Designing a minibinder against dihydrofolate reductase

The target is dihydrofolate reductase from an Opitutae bacterium.

Target sequence: MINLIAACGHNRVIGYKGKLPWNIQEDWNYFLETTQDGILIMGRRCYEDFEKFASNRQVIALSRNPKHTFARARKSGSLNEAIEICRKKKKIAWICGGSEIYEEAIPIADRLYLTLIDAPFEGDVFFPPWEDTFRHELSSKEVHTAQYDLTFRVLEK

Starting binder sequence: MDYEKKYRKLGKKYAKHVKKAGKSQVKKQFNTFSAKELKEILKDLGITAVELYELEKYLEKNPDLFEEVLNE

A model of the two together, with the target as the first chain:
């Protein structure tokens, strides 16, 4: 099983100047709990932010540069290679971004786990259009925090 | 400050991007622009992502402006 997992604000914002534009503990907890038994697949920049948590997780970091190394992740030169590793290990593949990786993964993923943050954020990185591909909602859960309203959606093709 | 004049000018630029992408409805366009297209729109209009959200709300309330550009 191949899953995408992401959180976005208004207009599908997912990043600003190399960072998440928000710090929302409820979304972070959801991510960790939802993906705990799978293998995380992420781009180099996403891995750099995740590295301090990686020792307790199975992580594949994507890079085509032969000089790149990852202290707490397995390196893969392609998304397809990373997915095959997950298949052989009989583990769910969790694709965690960034934007270019999400775009490559949308045609081949089985499910989208999308947190909608009902707020505007400054951003220069965006989640790709998804509604024409993931047309069936499996579940939706609203969570109201002190600062934000969140909707945890699970969708499939 | 003449916010209405500013938003009409930006709205015409935004609508040209909508027309270039072959789109005809404001609500659908907000969901269908690629990540690359969104970056290009922000750069061309000289606005931030928060300002784009505000512009889109203005166009929802002022559909006649959007129709003017689409009928060129």
């Amino acid at each position: 099983m191949i899953n995408l997992i992401a959180a976005c604000g208004h207009n599908r914002v997912i990043g600003y100047k190399g960072k998440l534009p928000w710090n929302i503990q409820e979304d972070w907890n959801y991510f960790l709990e939802t993906t705990q038994d799978g293998i995380l697949i992420m781009g180099r920049r996403c891995y750099e932010d995740f590295e301090k948590f990686a020792s307790n997780r199975q992580v594949i970091a994507l890079s085509r540069n032969p000089k790149h190394t990852f202290a707490r992740a397995r390196k893969s030169g392609s998304l397809n290679e990373a997915i095959e590793i997950c298949r052989k290990k009989k583990k769910i593949a969790w694709i965690c971004g960034g934007s270019e990786i999400y775009e490559e993964a949308i045609p081949i993923a089985d499910r989208l786990y999308l947190t909608l943050i009902d707020a505007p954020f400054e951003g220069d990185v965006f989640f790709p259009p998804w509604e024409d591909t993931f047309r069936h909602e499996l579940s939706s859960k609203e969570v109201h925090t002190a600062q934000y309203d969140l909707t945890f959606r699970v969708l499939e093709k | 400050m003449d916010y209405e004049k500013k938003y009409r000018k930006l709205g015409k630029k935004y609508a040209k991007h909508v027309k270039k992408a072959g789109k005809s409805q404001v609500k659908k366009q907000f969901n269908t622009f690629s990540a690359k297209e969104l970056k290009e729109i922000l750069k061309d209009l000289g606005i931030t992502a928060v300002e784009l959200y505000e512009l889109e709300k203005y166009l929802e309330k002022n559909p006649d402006l959007f129709e003017e550009v689409l009928n060129e």

All structures and effects on binding described here come from computation, and none has been measured.

The first variant is Phe30Tyr/Leu38Phe. Phe30, in the binder's third helix, makes a backbone hydrogen bond to target Arg12, and Leu38, in its fourth helix, rests against target Phe126. The pair is predicted to be tolerated, with no clear gain or loss. The variant has no reliable modelled pose, however, so this says little about either added bulk or the new hydroxyl. The starting design remains the parent, the best design so far and the one on which changes are made.

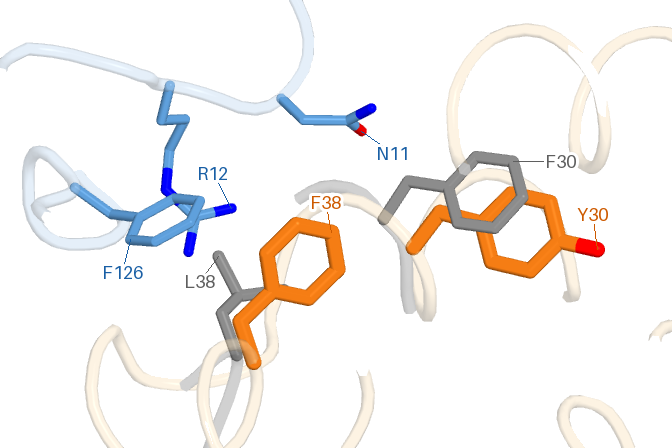
Phe30Tyr/Leu38Phe beside target Asn11, Arg12 and Phe126, with old side chains in gray, new ones in orange and target residues in blue. These views use one predicted model apiece and draw its polar contacts as dashes; the description keeps to bonds found in a majority of the models.

Thr48Ser alters a binder loop residue that hydrogen bonds to target Glu122. The change is computed to be neutral and is not kept. Serine makes the same bond, which suggests that the hydroxyl does the work and threonine's methyl group is dispensable.

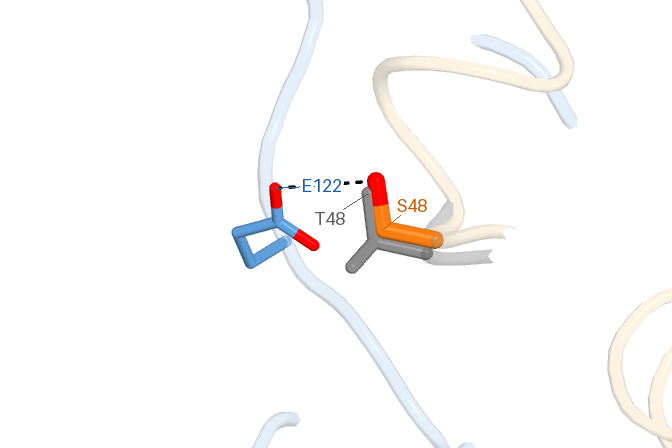
Thr48Ser next to target Glu122.

Ala49, in the binder's fifth helix, lies against Glu122 and Gly123 of a target loop. Replacing it in Ala49Leu is predicted to be damaging, and the complex can no longer be placed with confidence. Glycine has no side chain, so the binder can approach closely here, and leucine may need more room than that approach allows.

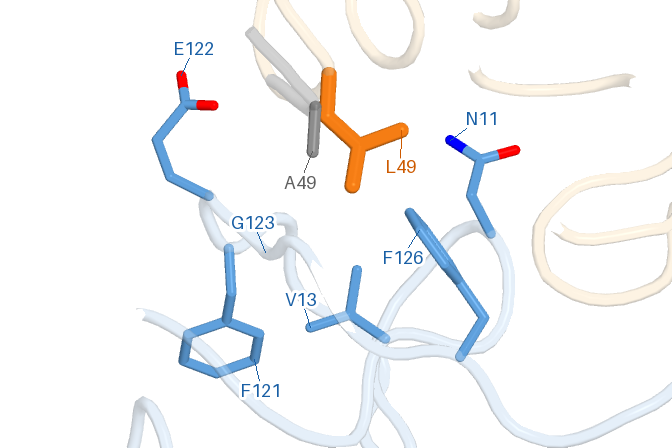
Ala49Leu among target Asn11, Val13, Glu122, Gly123 and Phe126.

Gln29Val changes a residue in the binder's third helix that has no consistent contact with the target. It is computed to be strongly favorable and becomes the parent. Valine makes no consistent contact either, but the interface shifts elsewhere. Binder Ala49 gains backbone hydrogen bonds to target Asn11 and Glu122 and packs against Phe126, while binder Lys39 loses its packing on that ring. The effect is presumably indirect, perhaps through how the binder's helices settle together.

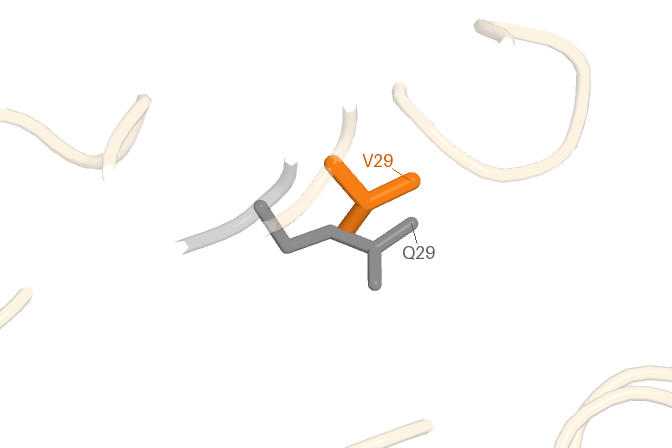
Gln29Val, with no target residue near enough to be shown.

In the new parent, binder Asn31 in the third helix touches and hydrogen bonds to target Arg12. Asn31Gln is predicted to be tolerated, without advantage, and is not kept. The longer amide bonds to and packs against target Glu131 instead. Binder Ala35 loses its contact with target Phe126, and binder Tyr53 its hydrogen bond to target His10, so gains and losses may roughly cancel.

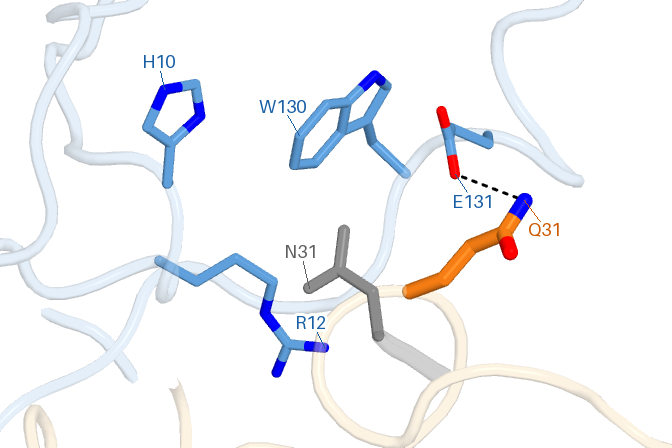
Asn31Gln with target His10, Arg12, Trp130 and Glu131.

Leu42Tyr/Tyr53Gln touches two binder helices. Leu42, in the fourth, packs against target Phe126. Tyr53, in the fifth, hydrogen bonds to target His10 and lies against His10, Asn11 and Pro120. The combination is computed to be highly unfavorable and yields no dependable pose. Crowding at position 42 or loss of the ring at 53 could be responsible, and this variant cannot separate them.

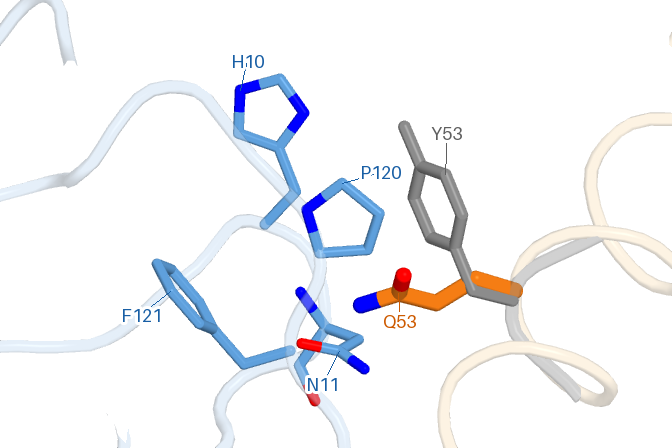
Tyr53Gln near target His10, Asn11, Pro120 and Phe121, with the variant laid onto the parent's pose.

Tyr53Met replaces that same binder tyrosine alone, at its site against target His10, Asn11 and Pro120. The prediction is that this is severely damaging, and the binder's placement is uncertain. Methionine is hydrophobic but flexible, with neither a flat face nor a hydroxyl. Aromatic rings pack well against proline and histidine, so the site probably needs more than a greasy side chain.

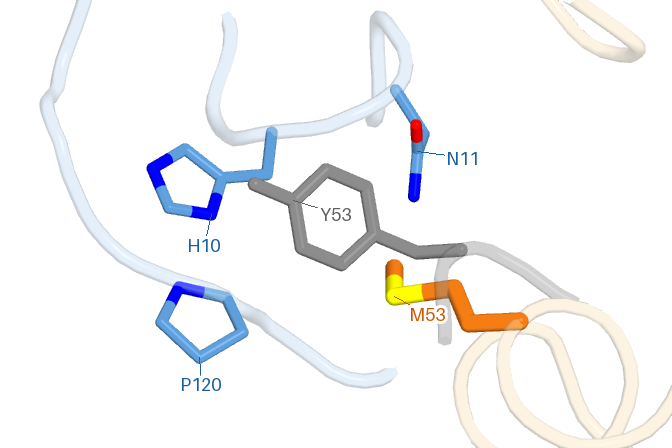
Tyr53Met beside target His10, Asn11 and Pro120.

Val50Thr/Tyr53Ile changes the tyrosine together with its neighbor one helical turn away. Binder Val50 packs against target Pro120, Phe121 and Glu122, and its backbone hydrogen bonds to Glu122. This pair is computed to be very unfavorable, with no trustworthy pose. Threonine keeps valine's shape but adds polarity, while isoleucine gives up the ring. Losing Tyr53 might be enough to explain the result, so threonine cannot be judged separately.

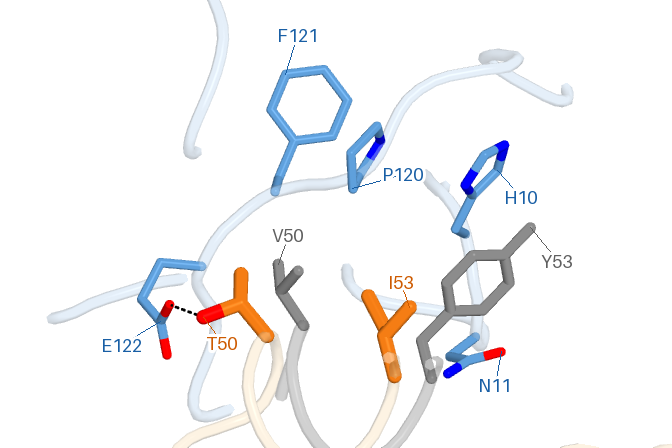
Val50Thr/Tyr53Ile with target His10, Asn11, Pro120, Phe121 and Glu122.

Val50Gln changes only the binder valine that sits on the target loop from Pro120 to Glu122. It is predicted to be very damaging, and no well-defined complex emerges. A long, polar side chain is probably a poor substitute for a compact hydrocarbon held close against this loop.

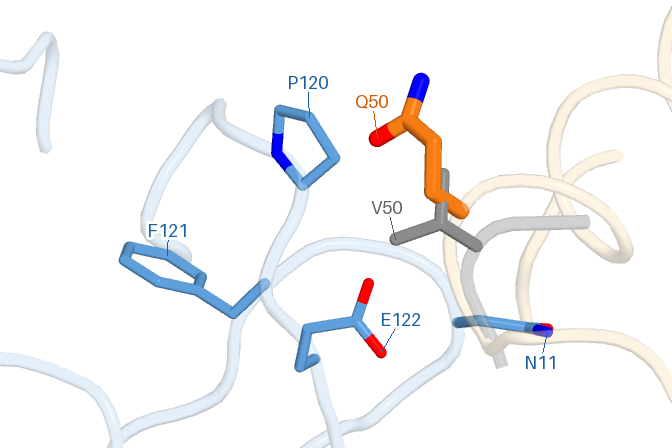
Val50Gln near target Asn11, Pro120, Phe121 and Glu122.

Binder Ala35 and Leu38 both face target Phe126 from the fourth helix, and Ala35Ile/Leu38Val enlarges one while shrinking the other. The result is computed to be strongly unfavorable. Both still touch Phe126, and Ile35 also reaches target Glu103, Phe127 and Pro128. Binder Asn31 and Lys39 gain packing on target Glu131 and Phe126, respectively. Yet binder Ala49 loses its backbone bonds to target Asn11 and Glu122, and Val50 its bond to Glu122. Repacking the fourth helix may unseat the fifth, though neither change can be singled out.

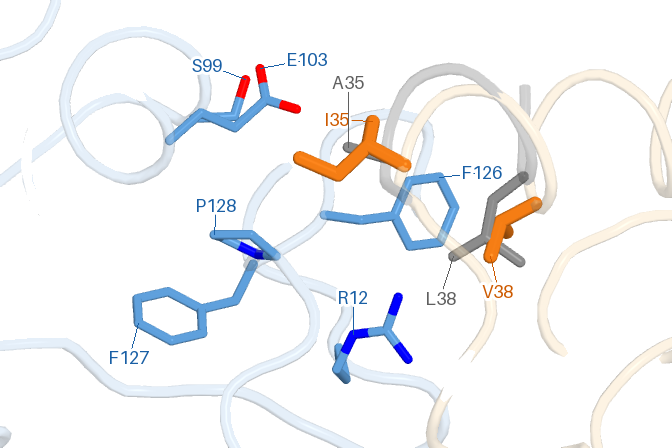
Ala35Ile/Leu38Val among target Arg12, Glu103, Phe126, Phe127 and Pro128.

Val50His puts an aromatic, polar ring in place of the binder valine against target Pro120, Phe121 and Glu122. A large penalty makes this another change predicted to be damaging, and the pose is unreliable. Like glutamine, histidine is larger and more polar than valine, and either property could spoil the fit.

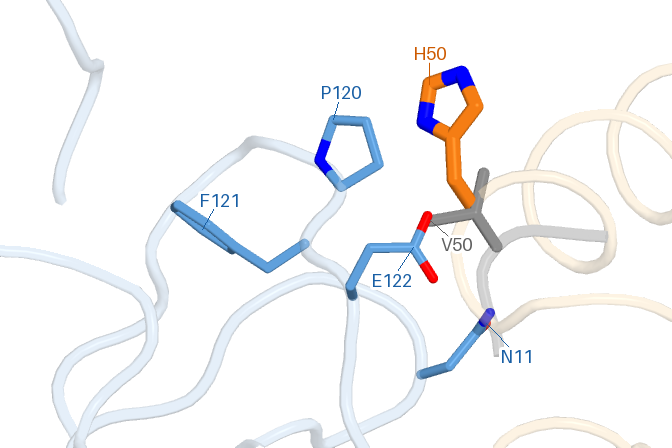
Val50His beside target Asn11, Pro120, Phe121 and Glu122.

Val50Ala trims the same binder side chain, at the same target loop, to a methyl group. This too is computed to be highly unfavorable, with no convincing placement. Alanine is nonpolar and suits helices, so the likely cost is lost packing. Taken together, the variants suggest that position 50 must fill its space without exceeding it.

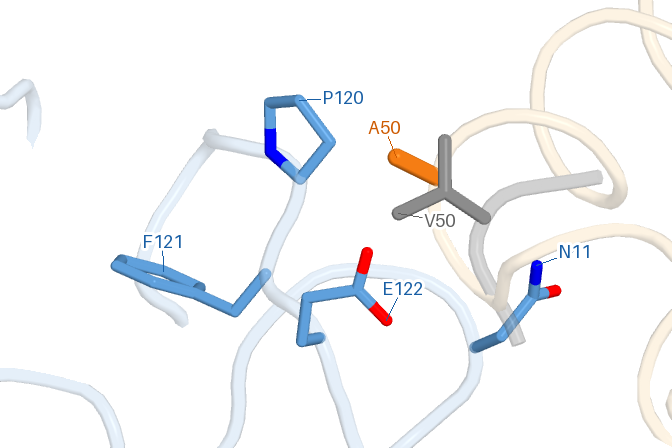
Val50Ala with target Asn11, Pro120, Phe121 and Glu122.

Leu42Met/Ala49Leu alters two binder residues that pack against target Phe126 in the parent, where Ala49 also makes backbone bonds to target Asn11 and Glu122. The pair is predicted to be severely damaging and leaves the binding pose unresolved. Leucine at 49 was already unfavorable in the starting design and may again be too bulky. The contribution of methionine remains unknown.

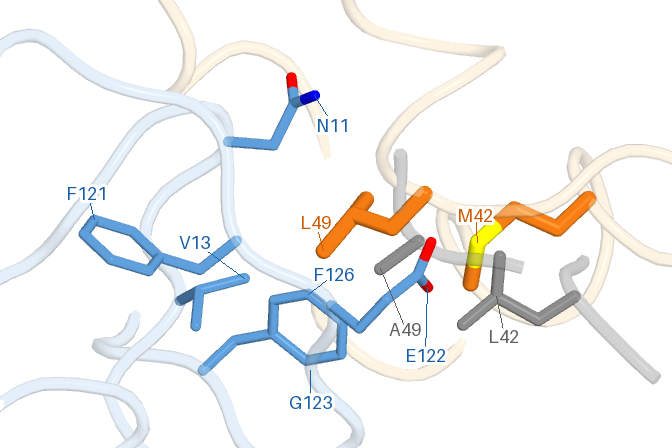
Leu42Met/Ala49Leu near target Asn11, Val13, Glu122, Gly123 and Phe126.

In Phe33Val/Lys39Arg, the first change is to a binder loop residue whose backbone bonds to target Arg12. The second is to a lysine in the fourth helix that only grazes target Asp124 and Phe126. The variant is computed to be unfavorable. Val33 keeps the backbone bond, while Arg39 packs against both Asp124 and Phe126 and bonds to the backbone of Asp124. Binder Phe30 also gains packing on target Asn11 and a backbone bond to Arg12. These added contacts do not explain the decline, although removing the phenylalanine could weaken the binder's own core.

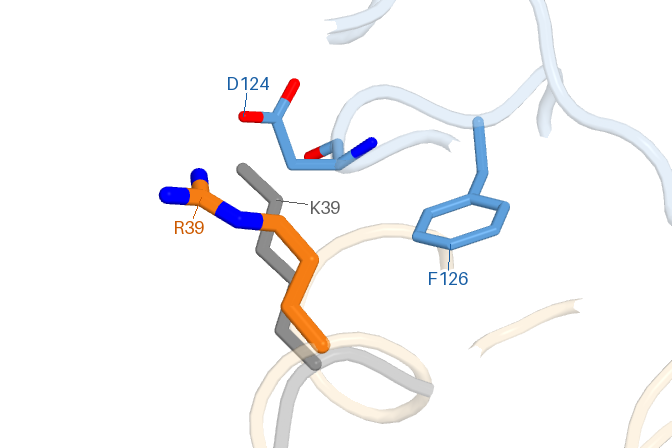
Lys39Arg beside target Asp124 and Phe126.

Leu42Phe changes only the binder leucine that packs against target Phe126. It is predicted to be strongly damaging, and the model gives no secure pose. Pairing aromatic rings can be productive, but only where there is room. Both this result and the earlier variant containing Tyr42 are consistent with a space shaped for leucine.

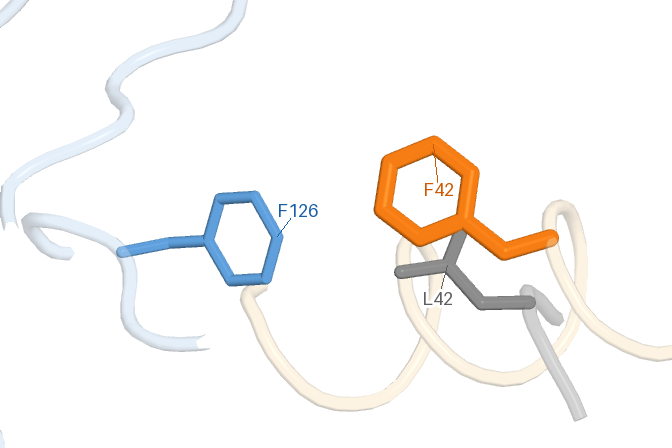
Leu42Phe next to target Phe126.

Thr48Tyr replaces the binder loop threonine that both touches and hydrogen bonds to target Glu122. The computed effect is very unfavorable, and the binder's position is in doubt. Tyrosine retains a hydroxyl but carries it much farther from the backbone. Since serine was tolerated in the starting design, the site seems to need a hydroxyl on a short side chain.

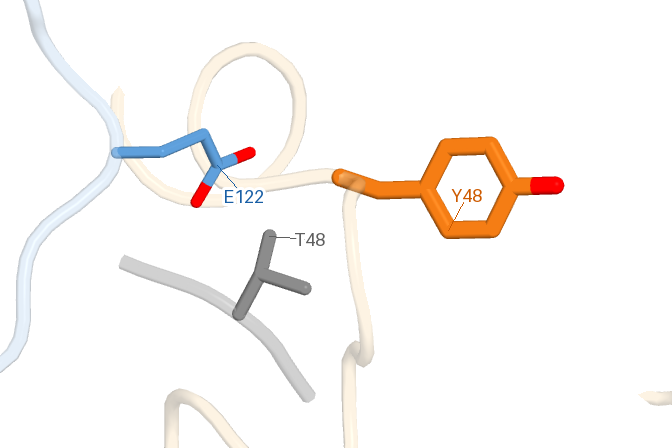
Thr48Tyr by target Glu122, with the variant laid onto the parent's pose.

Ala35Pro alters the small residue in the binder's fourth helix that rests on target Phe126. It is predicted to be damaging. Proline keeps that contact and adds target Glu103 and Pro128, but the fifth helix loses hydrogen bonds, from binder Ala49 and Val50 to target Glu122 and from Tyr53 to target His10. The pattern resembles the variant containing Ile35, suggesting that extra bulk here shifts the binder at the expense of the other end of the interface.

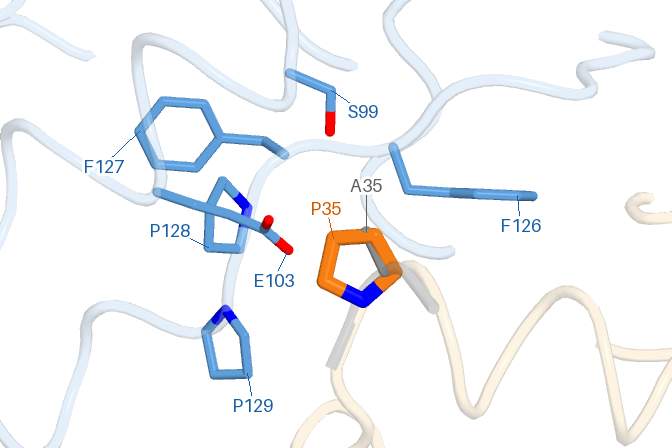
Ala35Pro among target Glu103, Phe126, Phe127 and Pro128.

Ala49Ile introduces a branched side chain where the binder alanine touches target Phe126 and makes backbone bonds to Asn11 and Glu122. The change is computed to be highly unfavorable. Isoleucine packs against target Asn11, Val13, Glu122, Gly123 and Phe126, but the backbone bonds from position 49 disappear, as does the one from binder Val50 to Glu122. Like leucine, it probably wedges the helix away from the target, so touching more residues does not mean fitting better.

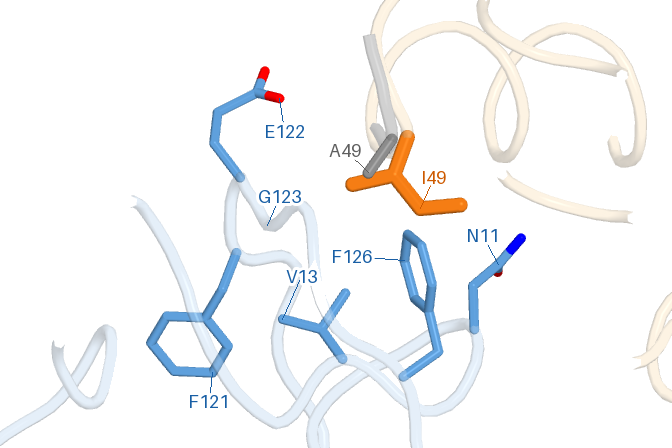
Ala49Ile with target Asn11, Val13, Glu122, Gly123 and Phe126.

Thr32Ser/Leu65Lys changes a residue in the binder's third helix that just brushes target Pro129, and one in its sixth helix that has no regular target contact. The pair is predicted to be advantageous and is kept. Ser32 still only brushes Pro129, and Lys65 forms no lasting contact. Elsewhere, binder Phe30 gains a backbone bond to target Arg12, and Lys39 packs against target Asp124. Binder Ala49 now lies against target Gly123, giving up its Phe126 contact and its backbone bonds to Asn11 and Glu122, so those bonds are evidently not essential. The contacts offer no clear explanation for the gain, and neither change can take the credit alone.

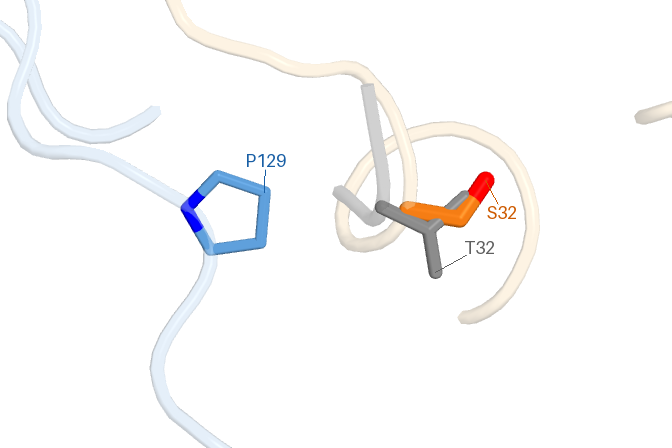
Thr32Ser beside target Pro129.

The best design overall therefore carries Gln29Val/Thr32Ser/Leu65Lys. Its interface is modelled with confidence, and it is predicted to be far more favorable than the starting design.

Final binder sequence: MDYEKKYRKLGKKYAKHVKKAGKSQVKKVFNSFSAKELKEILKDLGITAVELYELEKYLEKNPDKFEEVLNE

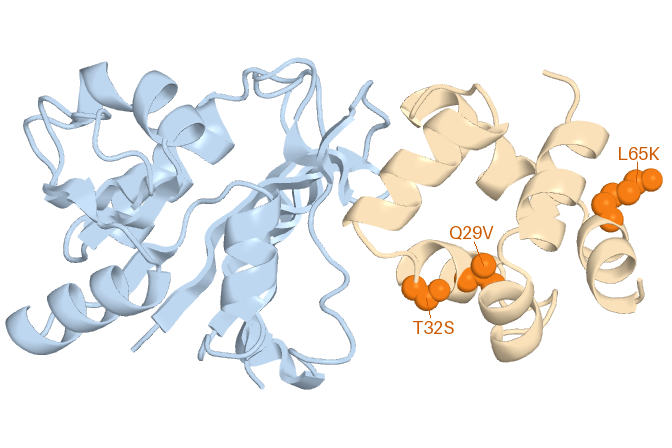
The whole final complex, with the target in pale blue, the binder in pale orange and the side chains that differ from the start as orange spheres.

The predictions favor a binder that fits closely against three parts of this target. Target Phe126 is covered by binder Ala35, Leu38, Lys39 and Leu42, with alanine preferred at 35 and leucine at 42. The target loop from Pro120 to Gly123 takes a short hydroxyl side chain at binder position 48, alanine at 49 and valine at 50. The target stretch from His10 to Arg12 meets the aromatic ring of binder Tyr53, which also covers Pro120. In that stretch, target Asn11 packs against binder Leu52 and hydrogen bonds to Glu56, and target Arg12 makes backbone hydrogen bonds with binder positions 30, 31 and 33.

The computed results argue against added bulk at binder positions 35, 42, 48 and 49, against larger or smaller residues at 50, and against losing the ring at 53. They favor leaving those close contacts intact and exploring positions at or beyond the edge of the interface, where all the retained changes lie.